Antibody Fv variants against an Aeromonas lecithin retinol acyltransferase family protein

The starting design was an antibody Fv modelled against a lecithin retinol acyltransferase family protein from Aeromonas, or possibly one domain of it. All structures and binding outcomes here came from computation rather than experiment.

Target: MPLLQPGDHLVSPRTGYQHHGLYLGDHQVIHYQGFSAGELSGQITITSLAEFCQEHDYHIQHHETRAYNREDSMDRAYSRLGETHYSTLFNNCEHFVLWCIVSPPM

Starting design: VH: EVQLVQSGAEVKKPGESLKISCKGSGYDFFDSAIGWVRQMPGKGLEWMGIIFPLLNKIRYSPSFQGQVTISADKSITTAYLQWSSLKASDTAMYYCARLDYRNRDMYWGQGTLVTVSS VL: DIVMTQTPLSSPVTLGQPASISCRSSQSLLRDNGINYLSWLQQRPGQPPRLLIYDASNRASGVPDRFSGSGAGTDFTLKISRVEAEDVGVYYCMQNLHHLITFGGGTKVEIK

Predicted structure:
């Protein structure tokens, strides 16, 4: 198992899609958690790594180049903590993590 | 319900150290962030920095980086603002503010007046 | 560093008349979720600030409907439809798009 570092991009499989998050250290992950608690829309939240994985495996998605280093990526993630209605785009969880690491939004 | 209670007014001399406090109640201390704001006499508001207590994440405004220390004691739900060596230009009102990012609300402490004079 | 510029610096107003305060940001406060991360604060004399408006146009709890916020992107306005004696104080715009919040310089509203 690779050693987790703060700022790592985590990917955990689901049926029919992959769930994405940003590792914050101390077994905590920030991610867009969709459909949690049966609500109408998701929310950017911090959960345990165990809750992020939901009994599935995870892997670290490597970024050969980053627009934002690990600390800056985590700062960007914190800036949106608690946000509901993050985006109407498909696959909000991946979009959020990529926004933190490689792409500013328009 | 949500309350932020700051420590009392301080009168200090240049070169002295100081640590002021902001004790929160009526909310989950780990689900919020605590910011510090300076207001110099007759002037506007200046953001100093923020702490997210859950993972002890601290970010300073550039003009305050290295000038103050922000910290928290999770066991007593208290945030701190600290100077190692006060200057007369540190004379100001200091507010703490709780940011509730889930509902965008903002709750303010009553302020701590710090007076630094020779 | 997002610079927030308020005008006017001072707004002396006759009791019962409207007041309008402008705020401009050096970059857009609109995120891809359609929300503008702009707030307005009121600071009455001798009191801490209090939140009036969040997300550019939503009144905070307990704020009278004579206060309204509008605008998008880089240009925002706070309006008081009929100024009352208790509205005397300093009003600040504030961006919270990043964890490093910045404030406008403030606008003093006073009764003349």
């Amino acid at each position: 198992m690779p050693l987790l570092q703060p700022g790592d991009h985590l990917v955990s499989p689901r049926t029919g899609y992959q769930h994405h998050g940003l590792y914050l250290g101390d077994h905590q992950v920030i991610h867009y958690q969709g459909f949690s608690a049966g609500e109408l829309s998701g929310q950017i939240t911090i959960t345990s790594l165990a809750e992020f994985c939901q009994e599935h495996d995870y892997h670290i998605q490597h970024h050969e180049t980053r627009a934002y280093n690990r600390e800056d990526s985590m700062d960007r993630a914190y800036s949106r903590l608690g946000e509901t209605h993050y985006s109407t785009l498909f696959n909000n969880c991946e979009h959020f993590v990529l926004w933190c690491i490689v792409s500013p939004p328009m | 319900e949500v309350q932020l209670v700051q420590s009392g007014a301080e009168v200090k001399k240049p070169g002295e150290s100081l640590k002021i406090s902001c004790k929160g109640s009526g909310y989950d201390f780990f689900d919020s962030a605590i910011g510090w704001v300076r207001q110099m006499p007759g002037k506007g508001l200046e953001w100093m920095g923020i702490i997210f207590p859950l993972l002890n994440k601290i970010r300073y405004s550039p003009s305050f980086q290295g000038q103050v220390t922000i910290s928290a004691d999770k066991s007593i739900t208290t945030a701190y603002l600290q100077w190692s060596s006060l200057k007369a230009s540190d004379t100001a009102m200091y507010y703490c503010a709780r940011l509730d990012y889930r509902n965008r609300d903002m709750y303010w402490g009553q302020g701590t007046l710090v007076t630094v004079s020779s | 560093d997002i610079v927030m510029t308020q005008t006017p610096l001072s707004s002396p107003v006759t009791l019962g008349q409207p007041a309008s305060i402008s705020c401009r940001s050096s970059q857009s406060l609109l995120r891809d979720n359609g929300i503008n991360y702009l707030s307005w604060l009121q600071q009455r004399p001798g009191q801490p600030p209090r939140l009036l408006i969040y997300d550019a146009s939503n009144r905070a709890s307990g704020v009278p409907d004579r206060f309204s916020g509008s605008g998008a992107g880089t240009d925002f306005t706070l309006k008081i439809s009929r100024v009352e004696a208790e509205d005397v104080g300093v009003y600040y715009c504030m961006q919270n798009l990043h964890h490093l919040i910045t404030f406008g310089g403030g606008t003093k509203v006073e009764i003349k």

Numbering is sequential along each chain. Antibody residues are marked VH or VL, and unmarked residues belong to the target.

CDR-H2 lay across a target helix and neighbouring strands. On the helix, VH Phe52 and VH Lys57 rested against Tyr78, and the lysine formed a salt bridge with Asp75. Toward the strands, VH Leu54 met Ile46, while VH Leu55 touched Leu24, Asp26 and Gln28. VH Tyr101 of CDR-H3 contacted Leu81 in the loop after the helix. In CDR-L1, VL Arg31 paired with Glu83 and VL Asp32 with Arg80, each also lying near a like charge. VL Asn33 and VL Tyr37 hydrogen-bonded to Glu83.

Round 1 put isoleucine in place of VH Leu55 and methionine in place of VL Leu97 in CDR-L3, which according to the structural model decreased binding. The VH leucine had packed against Leu24, Asp26 and Gln28, whereas the VL leucine only grazed Ser79. The variant could not be placed reliably, leaving the cause unresolved, and the starting design was retained.

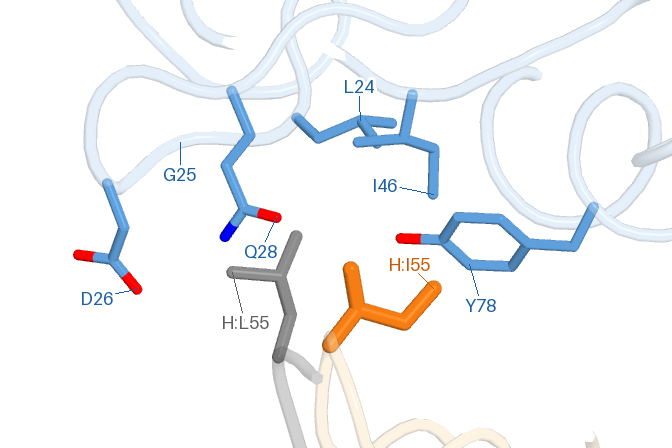
Isoleucine (orange) in place of VH Leu55 (gray), with target residues including Leu24, Gln28 and Ile46 in blue. Throughout, dashed lines are the polar contacts of just the one model drawn; the text goes by what most predictions agree on, which may be fewer bonds.

Round 2 put tyrosine in place of VH Lys57: predicted binding improved greatly over the starting design. Tyrosine exchanged the Asp75 salt bridge for a hydrogen bond and packed against both Asp75 and Tyr78, suggesting that a ring with a polar tip covered the helix better than a flexible lysine. VL His98 and VL His99 also gained hydrogen bonds to Asp75. The mutation was carried forward.

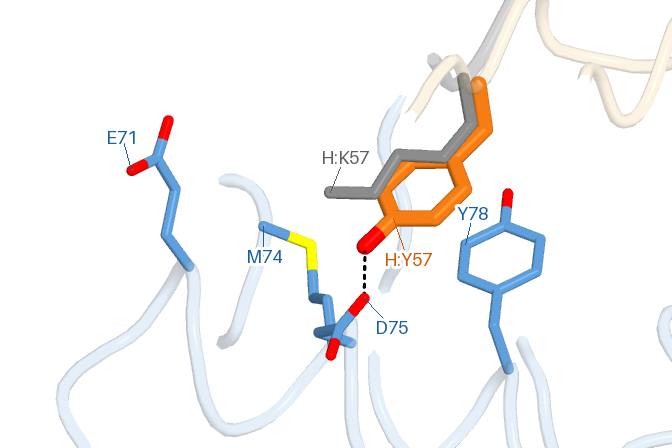
Tyrosine in place of VH Lys57, with target Glu71, Met74, Asp75 and Tyr78.

The round 3 variant, with methionine in place of VH Phe52 and leucine in place of VH Tyr57, was predicted to bind far worse and was dropped. Both rings had rested on Tyr78, and leucine could not supply the hydrogen bond to Asp75. These losses plausibly mattered, but no dependable pose emerged to show the new contacts.

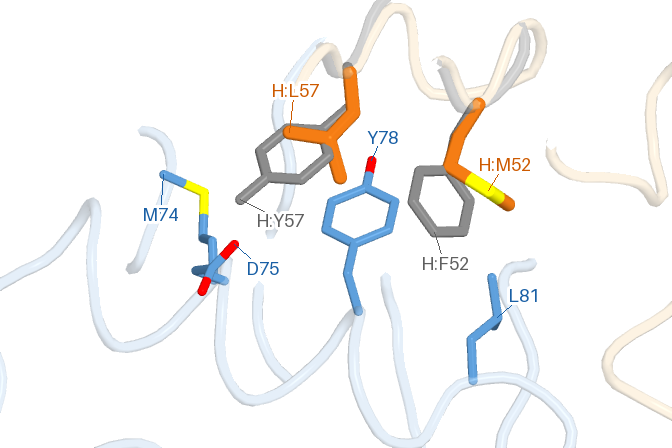
VH Met52 and VH Leu57 laid onto the earlier design's pose, with target Met74, Asp75, Tyr78 and Leu81.

In round 4, with glutamate in place of VL Arg31 and histidine in place of VL Leu97, the Fv was expected to associate far less readily than the best design so far. The arginine had packed against Arg80 despite their like charges, whereas glutamate barely reached it and formed no salt bridge. Histidine, like leucine, only brushed Ser79. VL His98 and VL His99 lost their bonds to Asp75, perhaps contributing, and neither mutation was kept.

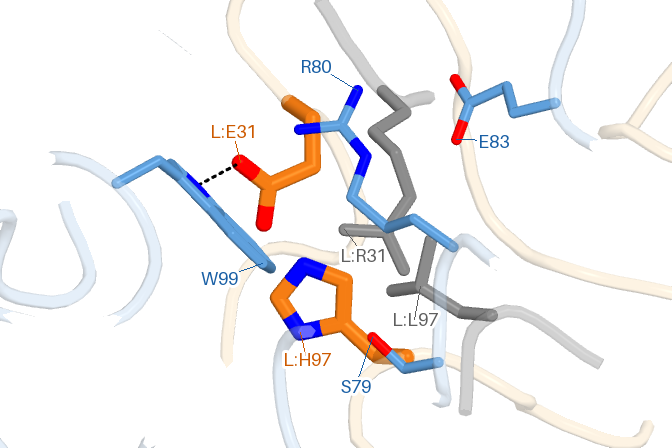
VL Glu31 and VL His97, with target Ser79, Arg80, Glu83 and Trp99.

Round 5 combined methionine in place of VH Phe52 with aspartate in place of VH Tyr57, and in the model this sharply decreased binding. The Fv adopted a different pose, with methionine on Phe90 and aspartate lacking a stable partner. Removing both rings and introducing an acid near Asp75 probably disfavoured the original site. The pair was discarded.

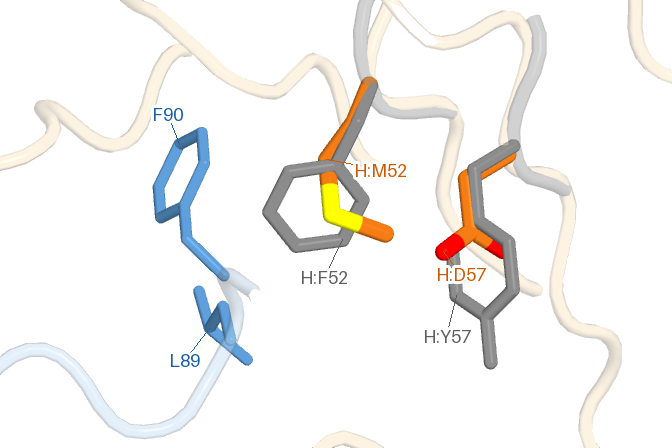
VH Met52 and VH Asp57, with the earlier binder laid onto the new pose beside target Leu89 and Phe90.

Round 6 put asparagine in place of VH Arg59: predicted binding deteriorated greatly, and arginine stayed. This CDR-H2 residue had formed a salt bridge with Asp75, which a short, neutral amide cannot reproduce. That loss was a likely cause, although the variant's pose was uncertain.

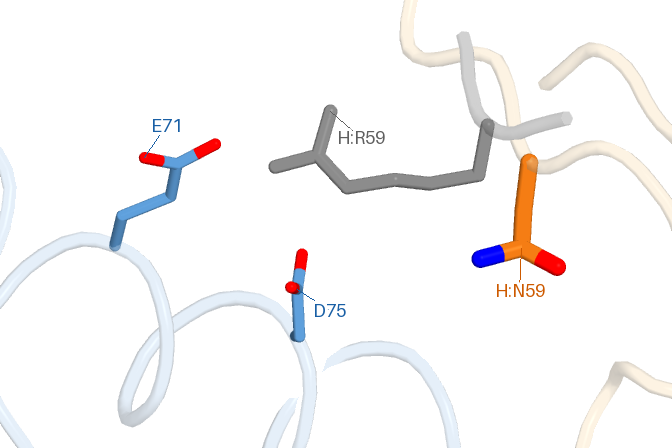
Asparagine in place of VH Arg59, with target Glu71 and Asp75.

The round 7 variant, with lysine in place of VH Arg59 and leucine in place of VL His99, was predicted to bind better and was kept. Lysine paired with Glu71 as well as Asp75. Leucine gave up the histidine's hydrogen bond to Asp75 but extended its packing from Tyr78 to Asp75 and Ser79. VH Tyr57 gained contact with Met74 and bonds to the backbone of Glu71 and Asp75, suggesting a closer fit to the helix, although VL His98 lost its Asp75 bond.

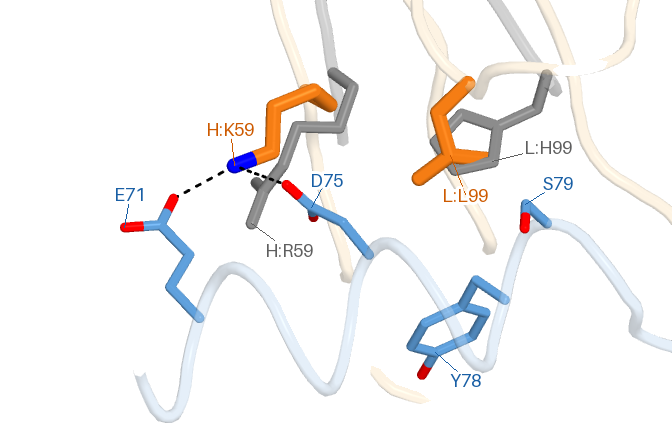
VH Lys59 and VL Leu99, with target Glu71, Asp75, Tyr78 and Ser79.

With asparagine in place of VH Leu55, the round 8 variant was expected to associate far less readily and was set aside. Hydrogen bonds to Gln28 and Tyr78 replaced packing against Leu24 and Gln28, and contacts with Asp75 and Ser79 were lost elsewhere. The new bonds may not have repaid the cost of removing water from an amide.

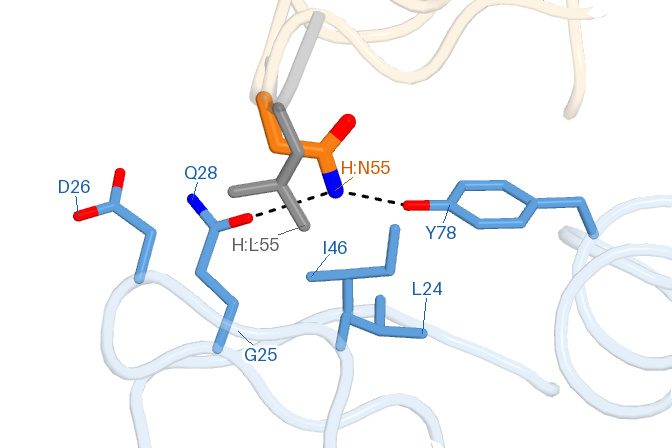
Asparagine in place of VH Leu55, with target Leu24, Gln28, Ile46 and Tyr78.

Round 9 put threonine in place of both VH Leu55 and VL His98, which according to the model increased binding. VH Thr55 lost Leu24 but packed against Gln28 and Ile46 and hydrogen-bonded to Tyr78, a dual role suited to its methyl and hydroxyl groups. VL Thr98 skimmed Ser79, where histidine had held no steady contact. Both mutations were carried forward, their separate contributions unknown.

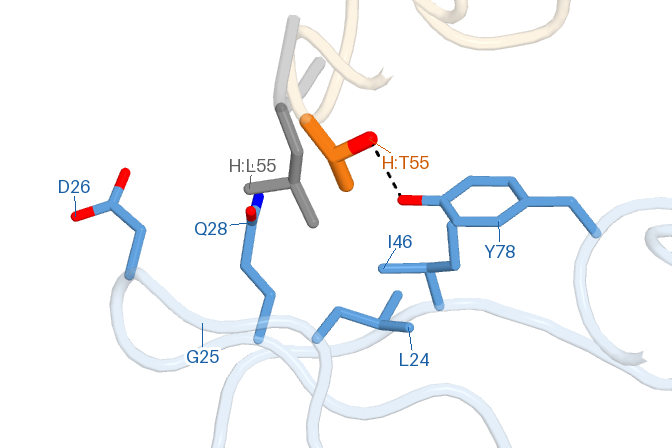
Threonine in place of VH Leu55, with target Leu24, Gln28, Ile46 and Tyr78.

Round 10 tested methionine in place of VH Phe52 alone: computed binding deteriorated against the best design so far. Methionine kept the contact with Tyr78 but lost Leu81, and a new bond from VH Arg102 to Gln43 did not compensate. Phenylalanine was retained, its broad ring apparently better at spanning helix and loop.

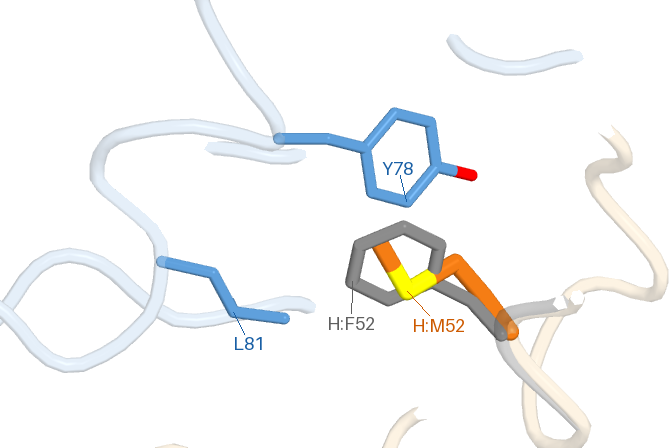
Methionine in place of VH Phe52, with target Tyr78 and Leu81.

The round 11 variant, with asparagine in place of VH Thr55 and valine in place of VL Leu30, was predicted to bind worse and was dropped. Asparagine again bonded to Gln28 and Tyr78 but lacked threonine's packing against Gln28 and Ile46. Neither residue at VL position 30 steadily touched the target, making the VH mutation the likelier cause.

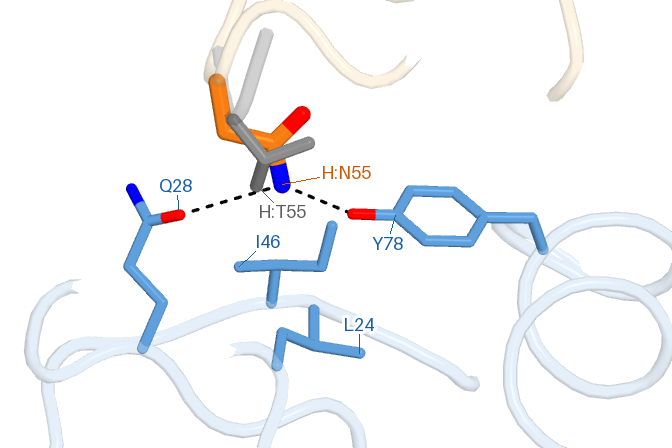
Asparagine in place of VH Thr55, with target Leu24, Gln28, Ile46 and Tyr78.

In round 12, with histidine in place of VH Thr55, the Fv was expected to associate less readily, so threonine remained. Histidine lay against Ile46 and Tyr78 but lost the Gln28 contact and the Tyr78 hydrogen bond. VH Leu54 also left Ile46, suggesting that the larger ring disturbed the loop's fit.

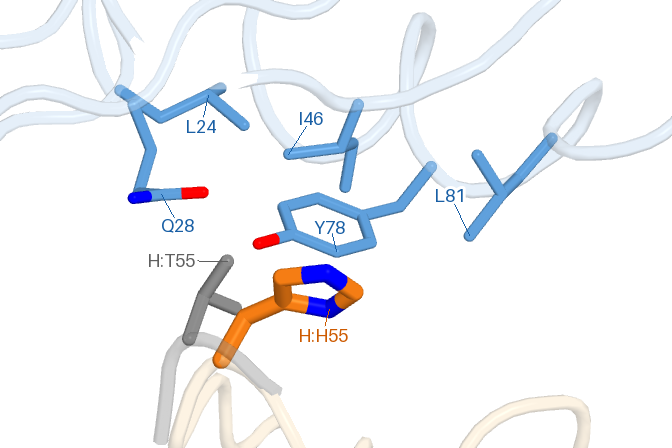
Histidine in place of VH Thr55, with target Gln28, Ile46, Tyr78 and Leu81.

Round 13 put asparagine in place of VL Arg31 and isoleucine in place of VL Asp32, leaving modelled binding essentially unaffected. Hydrogen bonds to Ser79 and the salt bridge to Arg80 disappeared, and asparagine only grazed Arg80 and Trp99. Isoleucine packed against Trp99, which, together with relief from like-charge repulsion, may have offset those losses. The pair was not adopted.

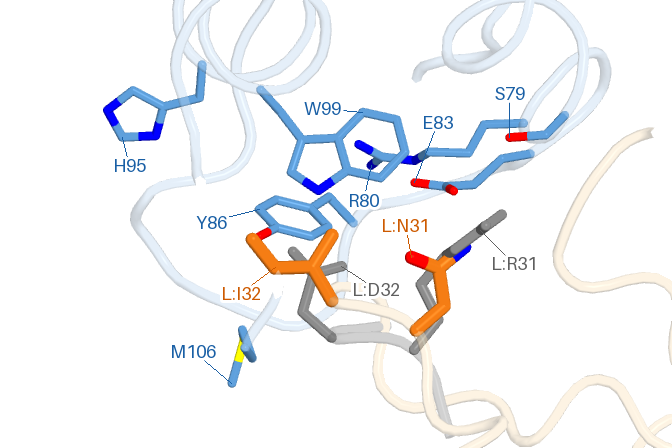
VL Asn31 and VL Ile32, with target Ser79, Arg80, Glu83 and Trp99.

Round 14 put arginine back in place of VH Lys59: predicted binding held steady, and lysine stayed. Both long, positive side chains formed salt bridges with Glu71 and Asp75. Their equivalence suggested that the gain in round 7 owed more to VL Leu99.

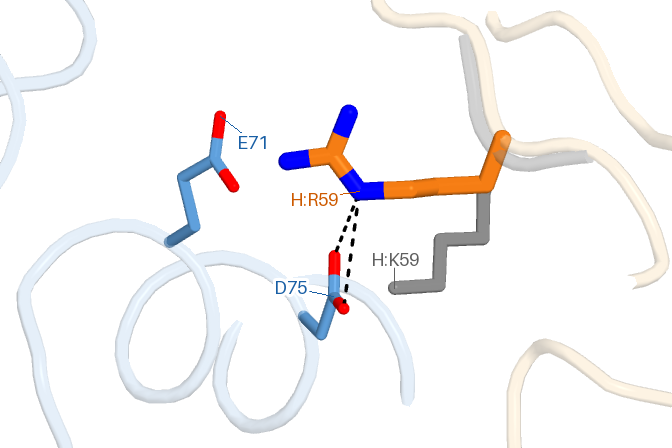
Arginine in place of VH Lys59, with target Glu71 and Asp75.

The round 15 variant, with glycine in place of VL Tyr37 and valine in place of VL Leu99, was predicted to bind far worse and was dropped. Valine kept leucine's partners, whereas glycine lost the hydrogen bond to Glu83, and VH Tyr57 lost contact with Glu71 and Met74. Removing the tyrosine seemed the likelier cause, though neither mutation was tested alone.

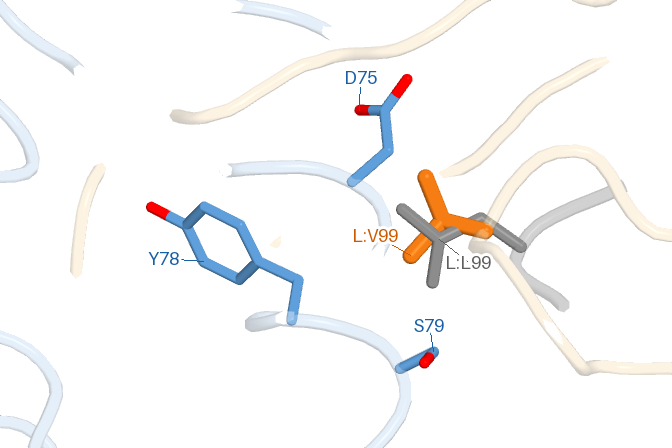
Valine in place of VL Leu99, with target Asp75, Tyr78 and Ser79.

The best design overall was that of round 9, which differed from the start by VH Thr55, VH Tyr57, VH Lys59, VL Thr98 and VL Leu99. Its interface was modelled confidently, and its predicted binding was far better than that of the starting design.

Final design: VH: EVQLVQSGAEVKKPGESLKISCKGSGYDFFDSAIGWVRQMPGKGLEWMGIIFPLTNYIKYSPSFQGQVTISADKSITTAYLQWSSLKASDTAMYYCARLDYRNRDMYWGQGTLVTVSS VL: DIVMTQTPLSSPVTLGQPASISCRSSQSLLRDNGINYLSWLQQRPGQPPRLLIYDASNRASGVPDRFSGSGAGTDFTLKISRVEAEDVGVYYCMQNLTLLITFGGGTKVEIK

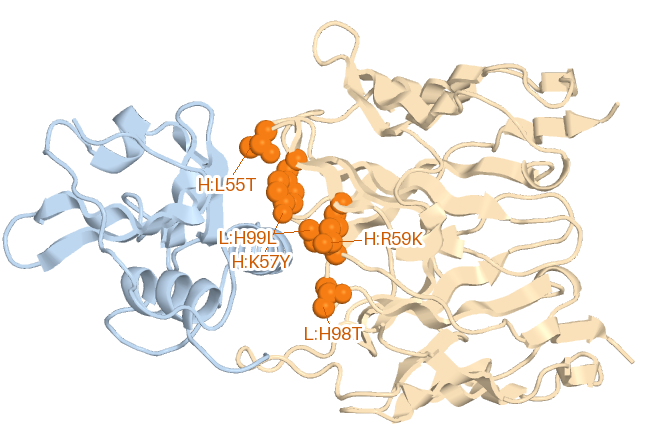
The final complex, with the target pale blue, the binder pale orange and side chains that differ from the start as orange spheres.

The predictions favoured close coverage of the target helix around Asp75 and Tyr78: phenylalanine at VH 52, tyrosine at VH 57, leucine at VL 99, and either lysine or arginine at VH 59 to meet Glu71 and Asp75. At VH 55 they favoured a modest side chain that packed against the strands, with threonine, accompanied by VL Thr98, ranking above leucine. The bond from VL Tyr37 to Glu83 appeared worth preserving, whereas VL 31 and VL 32 tolerated a neutral pair reaching Trp99. They argued against losing the aromatic rings, removing the positive charge at VH 59, placing asparagine or histidine at VH 55, and combining VL Glu31 with VL His97.